Minibinder variants against a phosphotransferase IIA domain

The target was the phosphotransferase system mannitol/fructose-specific IIA domain.

Target sequence: MGALSGYLEARDILLGVQATGKRELFEMIGKHMEVAHDVPADSVASSLQRRELAGSTALGRGVAIPHARVKELDRIRLVYARLAPALSFDTPDGMAVSDVVALMVPAPATQDHLDVLAHVASLFSDQDFRKALHACQDPIQVKEVFERWPC

Starting binder sequence: DPTGPLTGEQEAELREIFKAEAVPDEEIEEYLAEIGKLALIIQAAIIKALRAGAESGPPAKNKNERRDRVFQNPALFAFFLLLDSLVEEARQ

Predicted starting complex, target first:
């Protein structure tokens, strides 16, 4: 069972996301969380935005991991969004971001929070993982790549 | 989950890691303060990850080089990202 098992559901994989900026992206993620998981959209959007304003969560190589405490959650939730087109995120390498993994937690700095954040960062550090991910054509394939990648 | 302060040995090791990664002294103190507030098992997990990350490549010379290390030391970079979040929340 992979480290992300139970945190990333196929319905939480959003492909072809068209956002004009970070604010709109977080609003779209918030709306998704409201529809899919009954979490207030504005709470999600404002929490992600507030954390991002305190310092960019972009990792480089087209990847960002926005993350925040969302008090209405009862468990950790992940949303993967593949942006089309890529979005500026004030990245350290100047690359626009095409891969966003939003990590939302009910409480910060738990063991599960640390494990998920480190695991996601480790996956995206691997060029072969990024290539396999970008070859996926639907959310089921994306979920399988995330869960079955050897690491 | 039990809590308690970092041991002197743990604190000394973390200071060496943070100094090697070019963290300014003021930020080191903020990082240590936030780590010391966490449950002991979480403190141990952070220390283990930072130690492993520090052993896997050359140390950064500044904050921008630390960000660039994600593709060499993902565990190290992930924990700096988390630590920055904890410090920023504490400043609020």
């Amino acid at each position: 069972m992979g480290a992300l098992s139970g945190y990333l559901e196929a319905r939480d994989i959003l492909l072809g996301v068209q956002a004009t900026g970070k604010r709109e992206l977080f609003e779209m993620i918030g709306k998704h969380m409201e529809v899919a998981h009954d979490v207030p959209a504005d709470s999600v959007a404002s929490s992600l935005q507030r954390r991002e304003l305190a310092g960019s969560t972009a990792l480089g190589r087209g990847v960002a991991i926005p993350h925040a405490r969302v008090k209405e959650l009862d468990r950790i939730r992940l949303v993967y969004a593949r942006l089309a087109p890529a979005l500026s995120f004030d990245t350290p390498d100047g690359m626009a971001v095409s891969d966003v993994v939003a990590l939302m937690v009910p409480a910060p700095a738990t063991q599960d929070h640390l494990d998920v954040l480190a695991h996601v960062a480790s996956l995206f550090s691997d060029q072969d993982f990024r290539k396999a991910l970008h070859a996926c054509q639907d959310p089921i394939q994306v979920k399988e790549v995330f869960e079955r990648w050897p690491c | 989950d039990p809590t308690g302060p970092l041991t002197g040995e743990q604190e000394a090791e973390l200071r060496e890691i943070f100094k090697a990664e070019a963290v300014p002294d003021e930020e080191i103190e903020e990082y240590l303060a936030e780590i010391g507030k966490l449950a002991l098992i979480i403190q141990a997990a952070i220390i283990k990850a930072l130690r492993a990350g520090a052993e896997s490549g050359p140390p950064a010379k500044n904050k921008n080089e630390r960000r660039d290390r994600v593709f060499q030391n993902p565990a190290l970079f992930a924990f700096f990202l988390l630590l920055d979040s904890l410090v920023e929340e504490a400043r609020q």

None of these binders was made or assayed; all structures and binding effects are predictions.

The first mutant was F71M/L81Q. In the starting binder, F71 lay against target G60, R61, F124 and S125, and L81 against target T57 and H67. The pair was predicted to boost binding and became the reference. M71 now met target P92 and D93, while Q81 stayed against target H67 and hydrogen-bonded to R51 and the S56 backbone. An amide probably suited this polar patch better than leucine, though neither edit was tried alone.

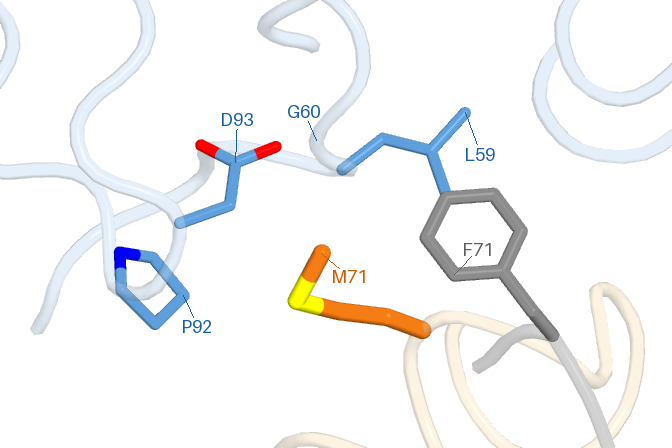
F71M near target L59, G60, P92 and D93, with the old binder laid onto the new pose (old side chain gray, new orange, target residues blue). In every panel, a dashed line is a polar contact in that particular model; the text counts only contacts that most of the models share.

In A45Q/Q92L, binder A45 had had no lasting partner and Q92 had only grazed target R50. Relative to the reference, the modelled association was about unchanged, and the edits were not kept. Q45 hydrogen-bonded to target Q111 and L92 rested on target R50, but these added contacts brought no clear benefit.

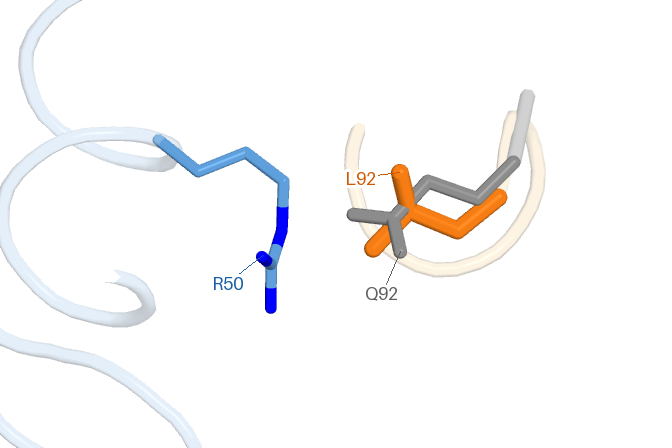
Q92L beside target R50.

F77Y/S85R changed a ring nestled among target A58, L59, I65 and A121, and a serine hydrogen-bonded to target R51 and H67. The predicted change in binding was a large decrease. The mutant could not be placed reliably on the target. A hydroxyl in a nonpolar pocket, or a long, positively charged side chain beside target R51, could each have been responsible.

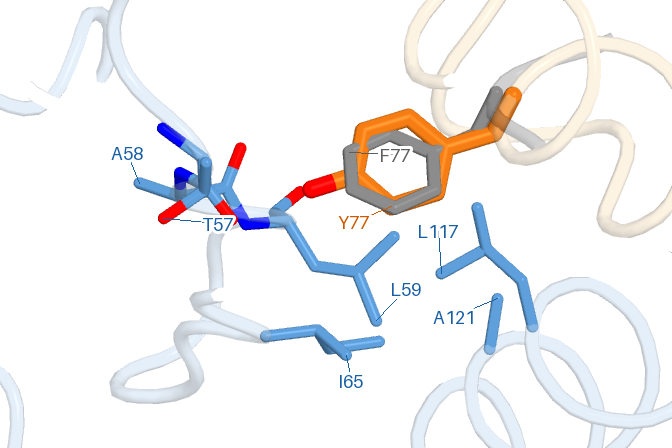
F77Y laid onto the earlier pose, among target T57, A58, L59, I65, L117 and A121.

Next came L38F/Q81M. Binder L38 had brushed target A109, while Q81 had engaged target R51, S56 and H67. Computed binding after these edits was much weaker, and no dependable pose emerged. Methionine cannot replace the amide's hydrogen bonds, a plausible cause, although the bulkier F38 may have contributed.

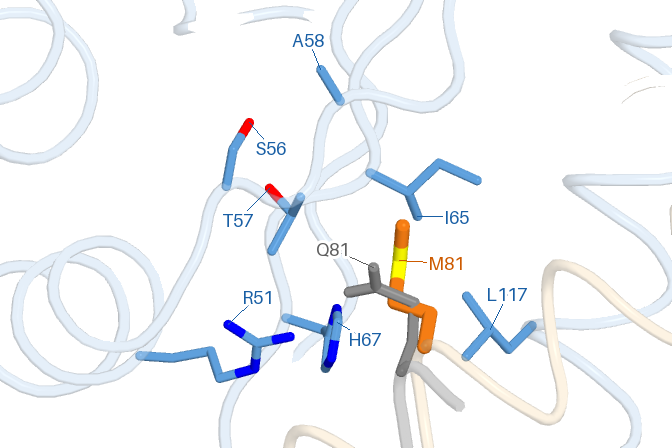
Q81M with target R51, S56, T57, A58, I65, H67 and L117.

F77N, a single edit, replaced the binder ring that contacted target A58, L59, I65 and A121. Against the reference, this mutant was expected to bind far more weakly. Its placement was uncertain, but the loss belonged to one position: a small polar amide presumably could not fill the hydrophobic pocket.

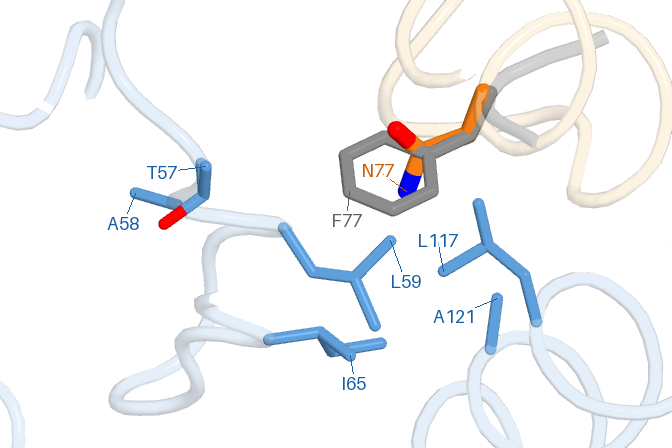
F77N laid onto the earlier pose, among target T57, A58, L59, I65, L117 and A121.

P74M altered a proline early in binder helix 5 that sat against target A121 and S122. In the prediction, it severely compromised binding and left no credible pose. Methionine may have been too long for this close approach, or proline's rigid backbone may have been needed to set the helix.

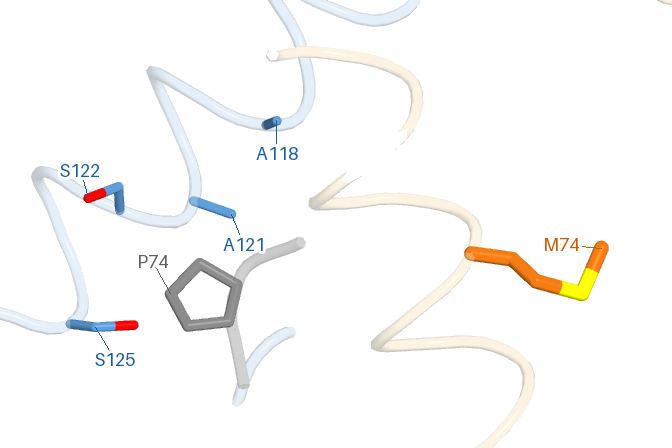
P74M laid onto the earlier pose, near target A118, A121, S122 and S125.

R67L/Q81L removed an arginine resting on target P92 and the glutamine that engaged target R51, S56 and H67. Relative to the reference, it greatly weakened the modelled association, and the binder found no well-defined position. Losing the amide's hydrogen bonds probably mattered. However, the starting binder had docked with L81, so R67L may have shared the blame.

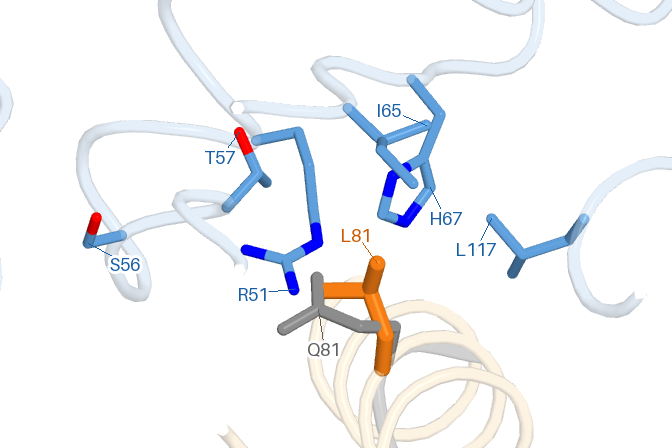
Q81L with target R51, S56, T57, I65, H67 and L117.

I41S/A45S changed two residues of binder helix 3, neither in steady contact with the target. The predicted change in binding was an increase, and this mutant became the reference. S45 hydrogen-bonded to target Q111, while S41 remained unengaged. The bond may have helped, but Q45 had reached the same partner without a net gain, so serine's small size or the edit at 41 could also have mattered.

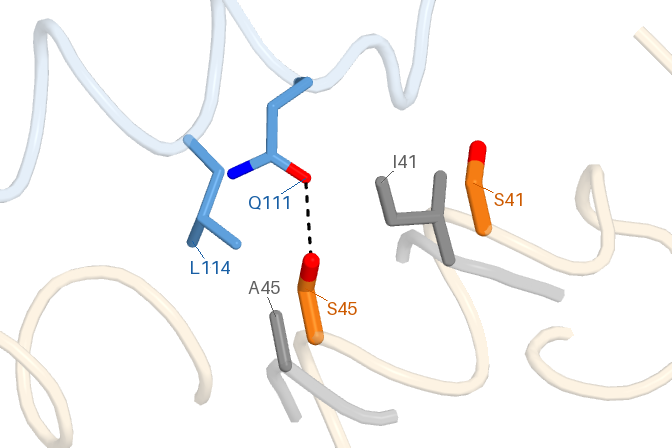
A45S and I41S with target Q111 and L114.

P74I/E89Q replaced the proline against target A121 and S122, and a glutamate salt-bridged to target R69. Expected binding afterward was far weaker, with no trustworthy pose. Neutralizing E89 ruled out that salt bridge, but the earlier P74M result suggested that losing the proline could have been enough.

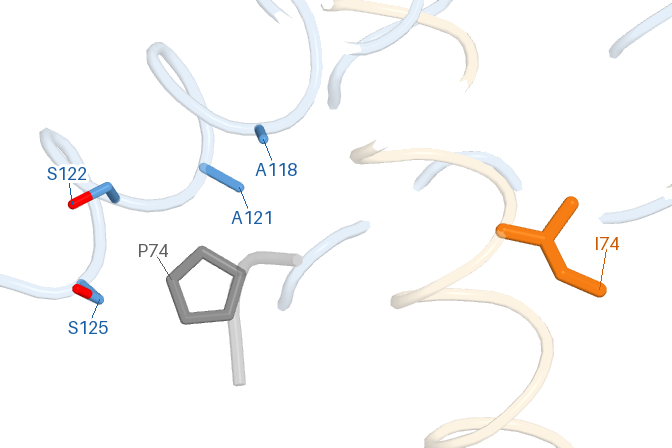
P74I laid onto the earlier pose, near target A118, A121, S122 and S125.

Before L38V/A78F, binder L38 touched target A109 and A78 sat against target L117 and A118. Compared with the reference, the mutant was predicted to bind much less tightly. It docked differently, with V38 on target A118 and F78 among target L59, R61, A121, F124 and S125. The ring probably did not fit where the methyl group had, so its many new contacts reflected a displaced binder.

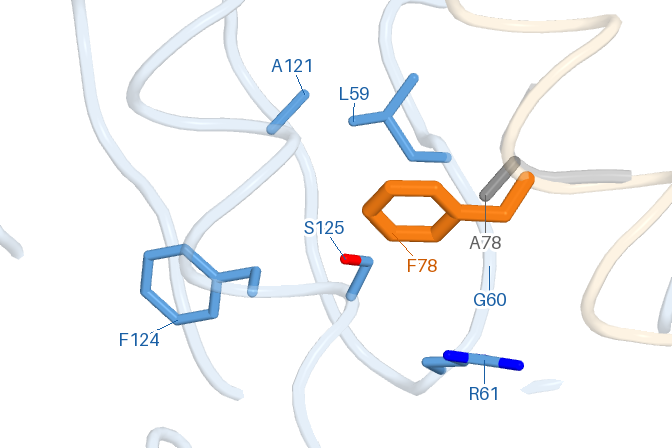
A78F with target L59, G60, R61, A121, F124 and S125, the old binder laid onto the new pose.

A78L/S85H changed the same alanine on target L117 and A118, plus the serine bonded to target R51 and H67. By the calculation, it badly impaired binding. The pose shifted again: L78 met target L59, A121 and S125, and H85 only skimmed target R51, S56 and T57. This also suggested little room at binder position 78, though histidine may have disrupted the polar patch too.

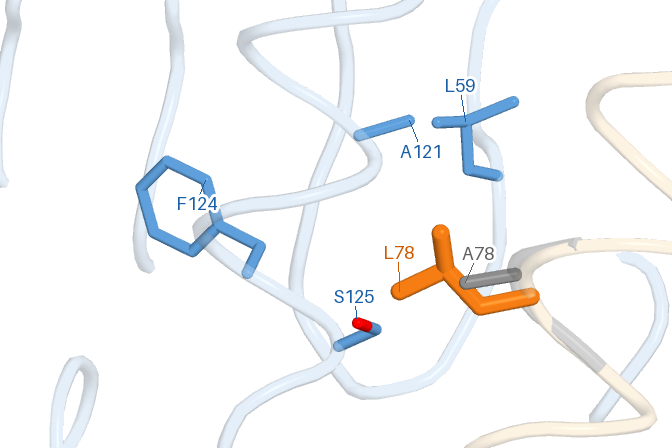
A78L with target L59, A121, F124 and S125, the old binder laid onto the new pose.

For I42L/Q81N, the old isoleucine had touched target T110 and Q111, and the glutamine had hydrogen-bonded to target R51, S56 and H67. The pair did not appreciably alter the predicted association, and the reference stayed. L42 added target A109 and L114, while N81 kept bonds to target R51 and H67 but lost S56. Binder E88 and E89 gained contact with target R51 and R69, respectively, and binder L82 and L86 left target A109. Gains and losses may have cancelled.

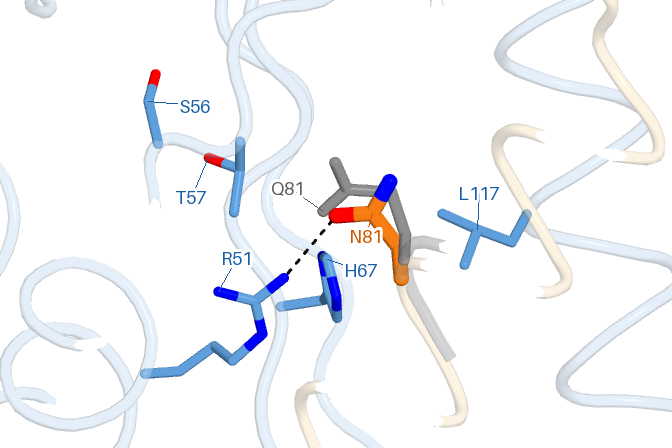
Q81N with target R51, S56, T57, H67 and L117.

D68K reversed the charge of a residue in binder helix 4 that had no persistent target contact. The computed change in binding was an increase, making this the new reference. K68 itself only grazed target P92, but neighbouring binder R67 gained a salt bridge to target D90 and hydrogen bonds to its backbone and to target S56. Binder I42 lost target Q111. The benefit was probably indirect, with removal of the adjacent negative charge freeing R67 to face the target.

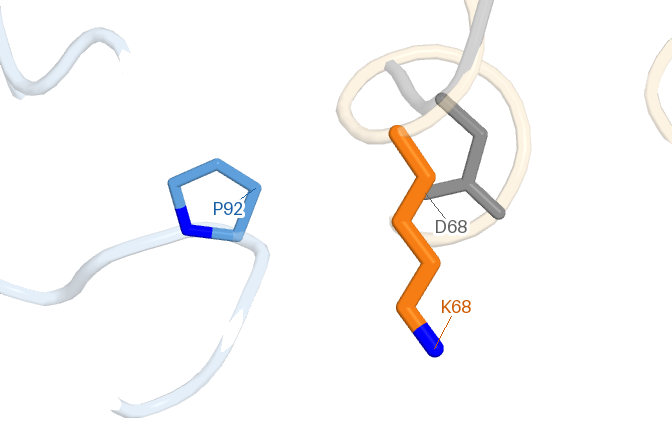
D68K beside target P92.

Q81Y/L82A replaced the glutamine bonded to target R51, S56 and H67, and a leucine lying on target A109, H113 and L114. Predicted binding after the pair was far weaker, and the complex had no reliable geometry. Tyrosine may have crowded the polar site while alanine left a hydrophobic gap; the two effects could not be separated.

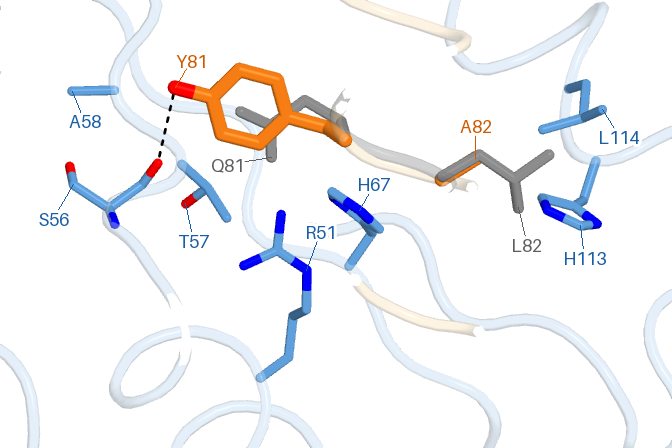
Q81Y and L82A with target R51, S56, T57, A58, H67, H113 and L114.

In I42L/F79V, binder I42 had been touching target T110, and F79 target L114. Against the reference, the mutant was expected to bind more tightly, and it became the reference in turn. L42 spread across target A109, T110, Q111 and L114, while V79 hardly reached L114. Binder S45 regained its bond to target Q111, and R67 lost its bond to target S56. Since I42L had been neutral alongside Q81N, leucine may have helped only with Q81 intact or with a smaller residue at 79.

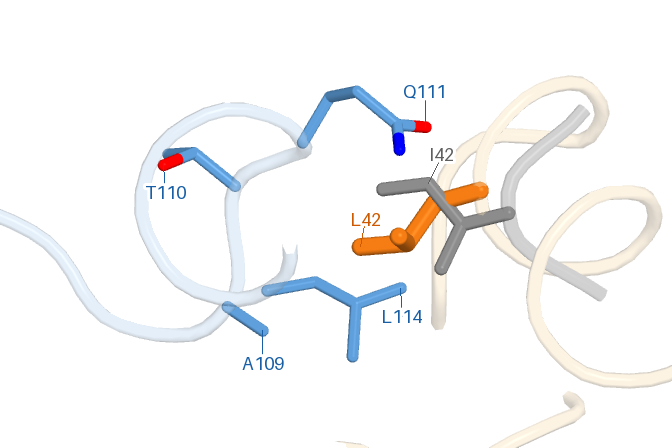
I42L with target A109, T110, Q111 and L114.

V79L/D84H changed two helix 5 residues in glancing contact with target L114 and R51, respectively. In the model, it compromised binding. L79 remained marginal and H84 settled against target R51, but binder R67 lost its salt bridge to target D90, M71 lost target R61, and F77 lost target I65. The new contact may have nudged the binder off better ones, and removing a negative charge near target R51 may also have hurt.

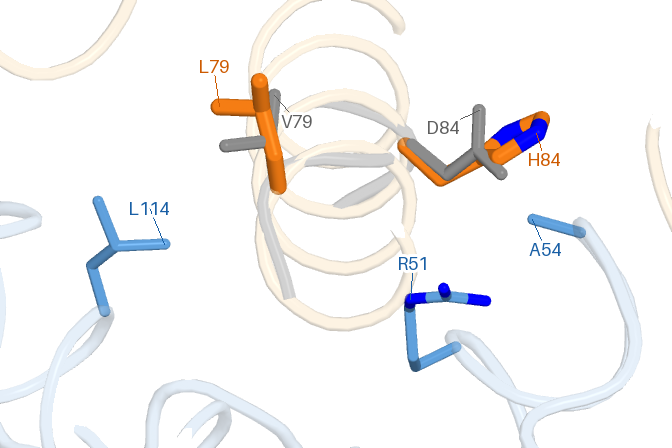
D84H and V79L with target R51, A54 and L114.

Q72H/Q81N exchanged two hydrogen-bonding glutamines, the first paired with target R61 and the second with target R51, S56 and H67. The computed association was about the same, so the reference was retained. H72 kept the bond to target R61, N81 held target R51 and H67 but not S56, and binder F77 lost target A58. Both replacements apparently preserved enough of the polar pairing.

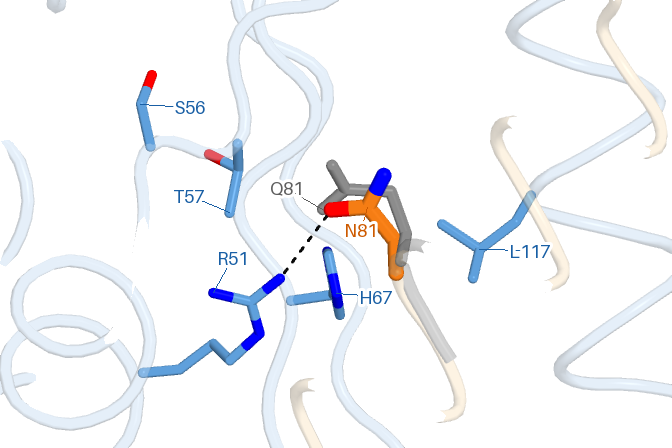
Q81N with target R51, S56, T57, H67 and L117.

R67G/M71Y replaced the arginine engaging target D90 and P92, and the methionine lying along target G60, R61, P92 and D93. Modelled binding afterward was weaker. Y71 lay against target L59, G60, R61 and P92 and hydrogen-bonded to R61 and D93, but G67 made no lasting contact. Binder Q72 also lost its bond to target R61, and F77 lost target A58. Tyrosine's new bonds probably could not offset the missing salt bridge and glycine's tendency to loosen a helix.

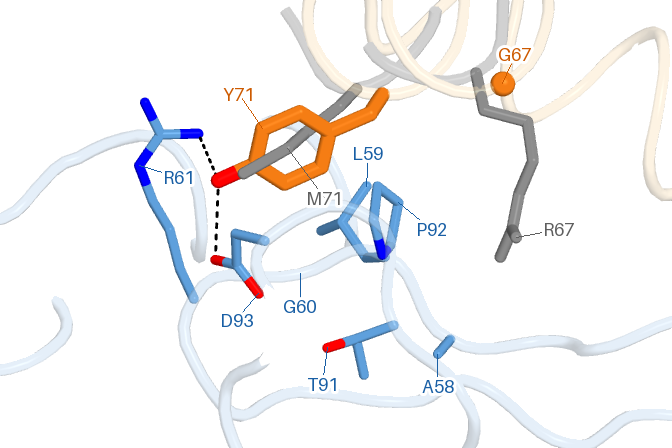
M71Y and R67G with target A58, L59, G60, R61, T91, P92 and D93.

The best design overall was the reference established by I42L/F79V. It carried I41S/I42L/A45S/D68K/F71M/F79V/L81Q and was predicted to bind far better than the start, with a confidently modelled interface.

Final binder sequence: DPTGPLTGEQEAELREIFKAEAVPDEEIEEYLAEIGKLALSLQASIIKALRAGAESGPPAKNKNERRKRVMQNPALFAVFQLLDSLVEEARQ

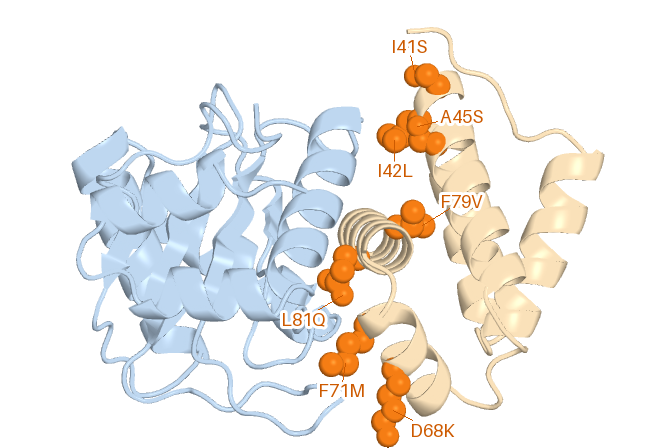
The whole final complex, with the target pale blue, the binder pale orange and side chains that differ from the start as orange spheres.

For this target, the predictions favored a closely fitted nonpolar face on binder helix 5. That meant phenylalanine at 77 among target A58, L59, I65 and A121, proline at 74 and alanine at 78 against the target helix spanning L117 to S122, and leucine at 82 on target H113 and L114. Beside this face they favored modest hydrogen-bonding groups toward target R51 and H67: an amide at 81, either glutamine or asparagine, and serine at 85.

Around the edge, the favored design placed L42 and S45 by target Q111, M71 and a polar residue at 72 by target R61, and E88 and E89 near target R50 and R69. It paired binder R67 with target D90, with lysine preferred to aspartate at 68. Only positions 68, 74 and 77 were edited singly, so the other preferences are less certain. The predictions argued against replacing P74, adding polarity at 77, adding bulk at 78 or 85, putting nonpolar or aromatic side chains at 81, and giving up R67.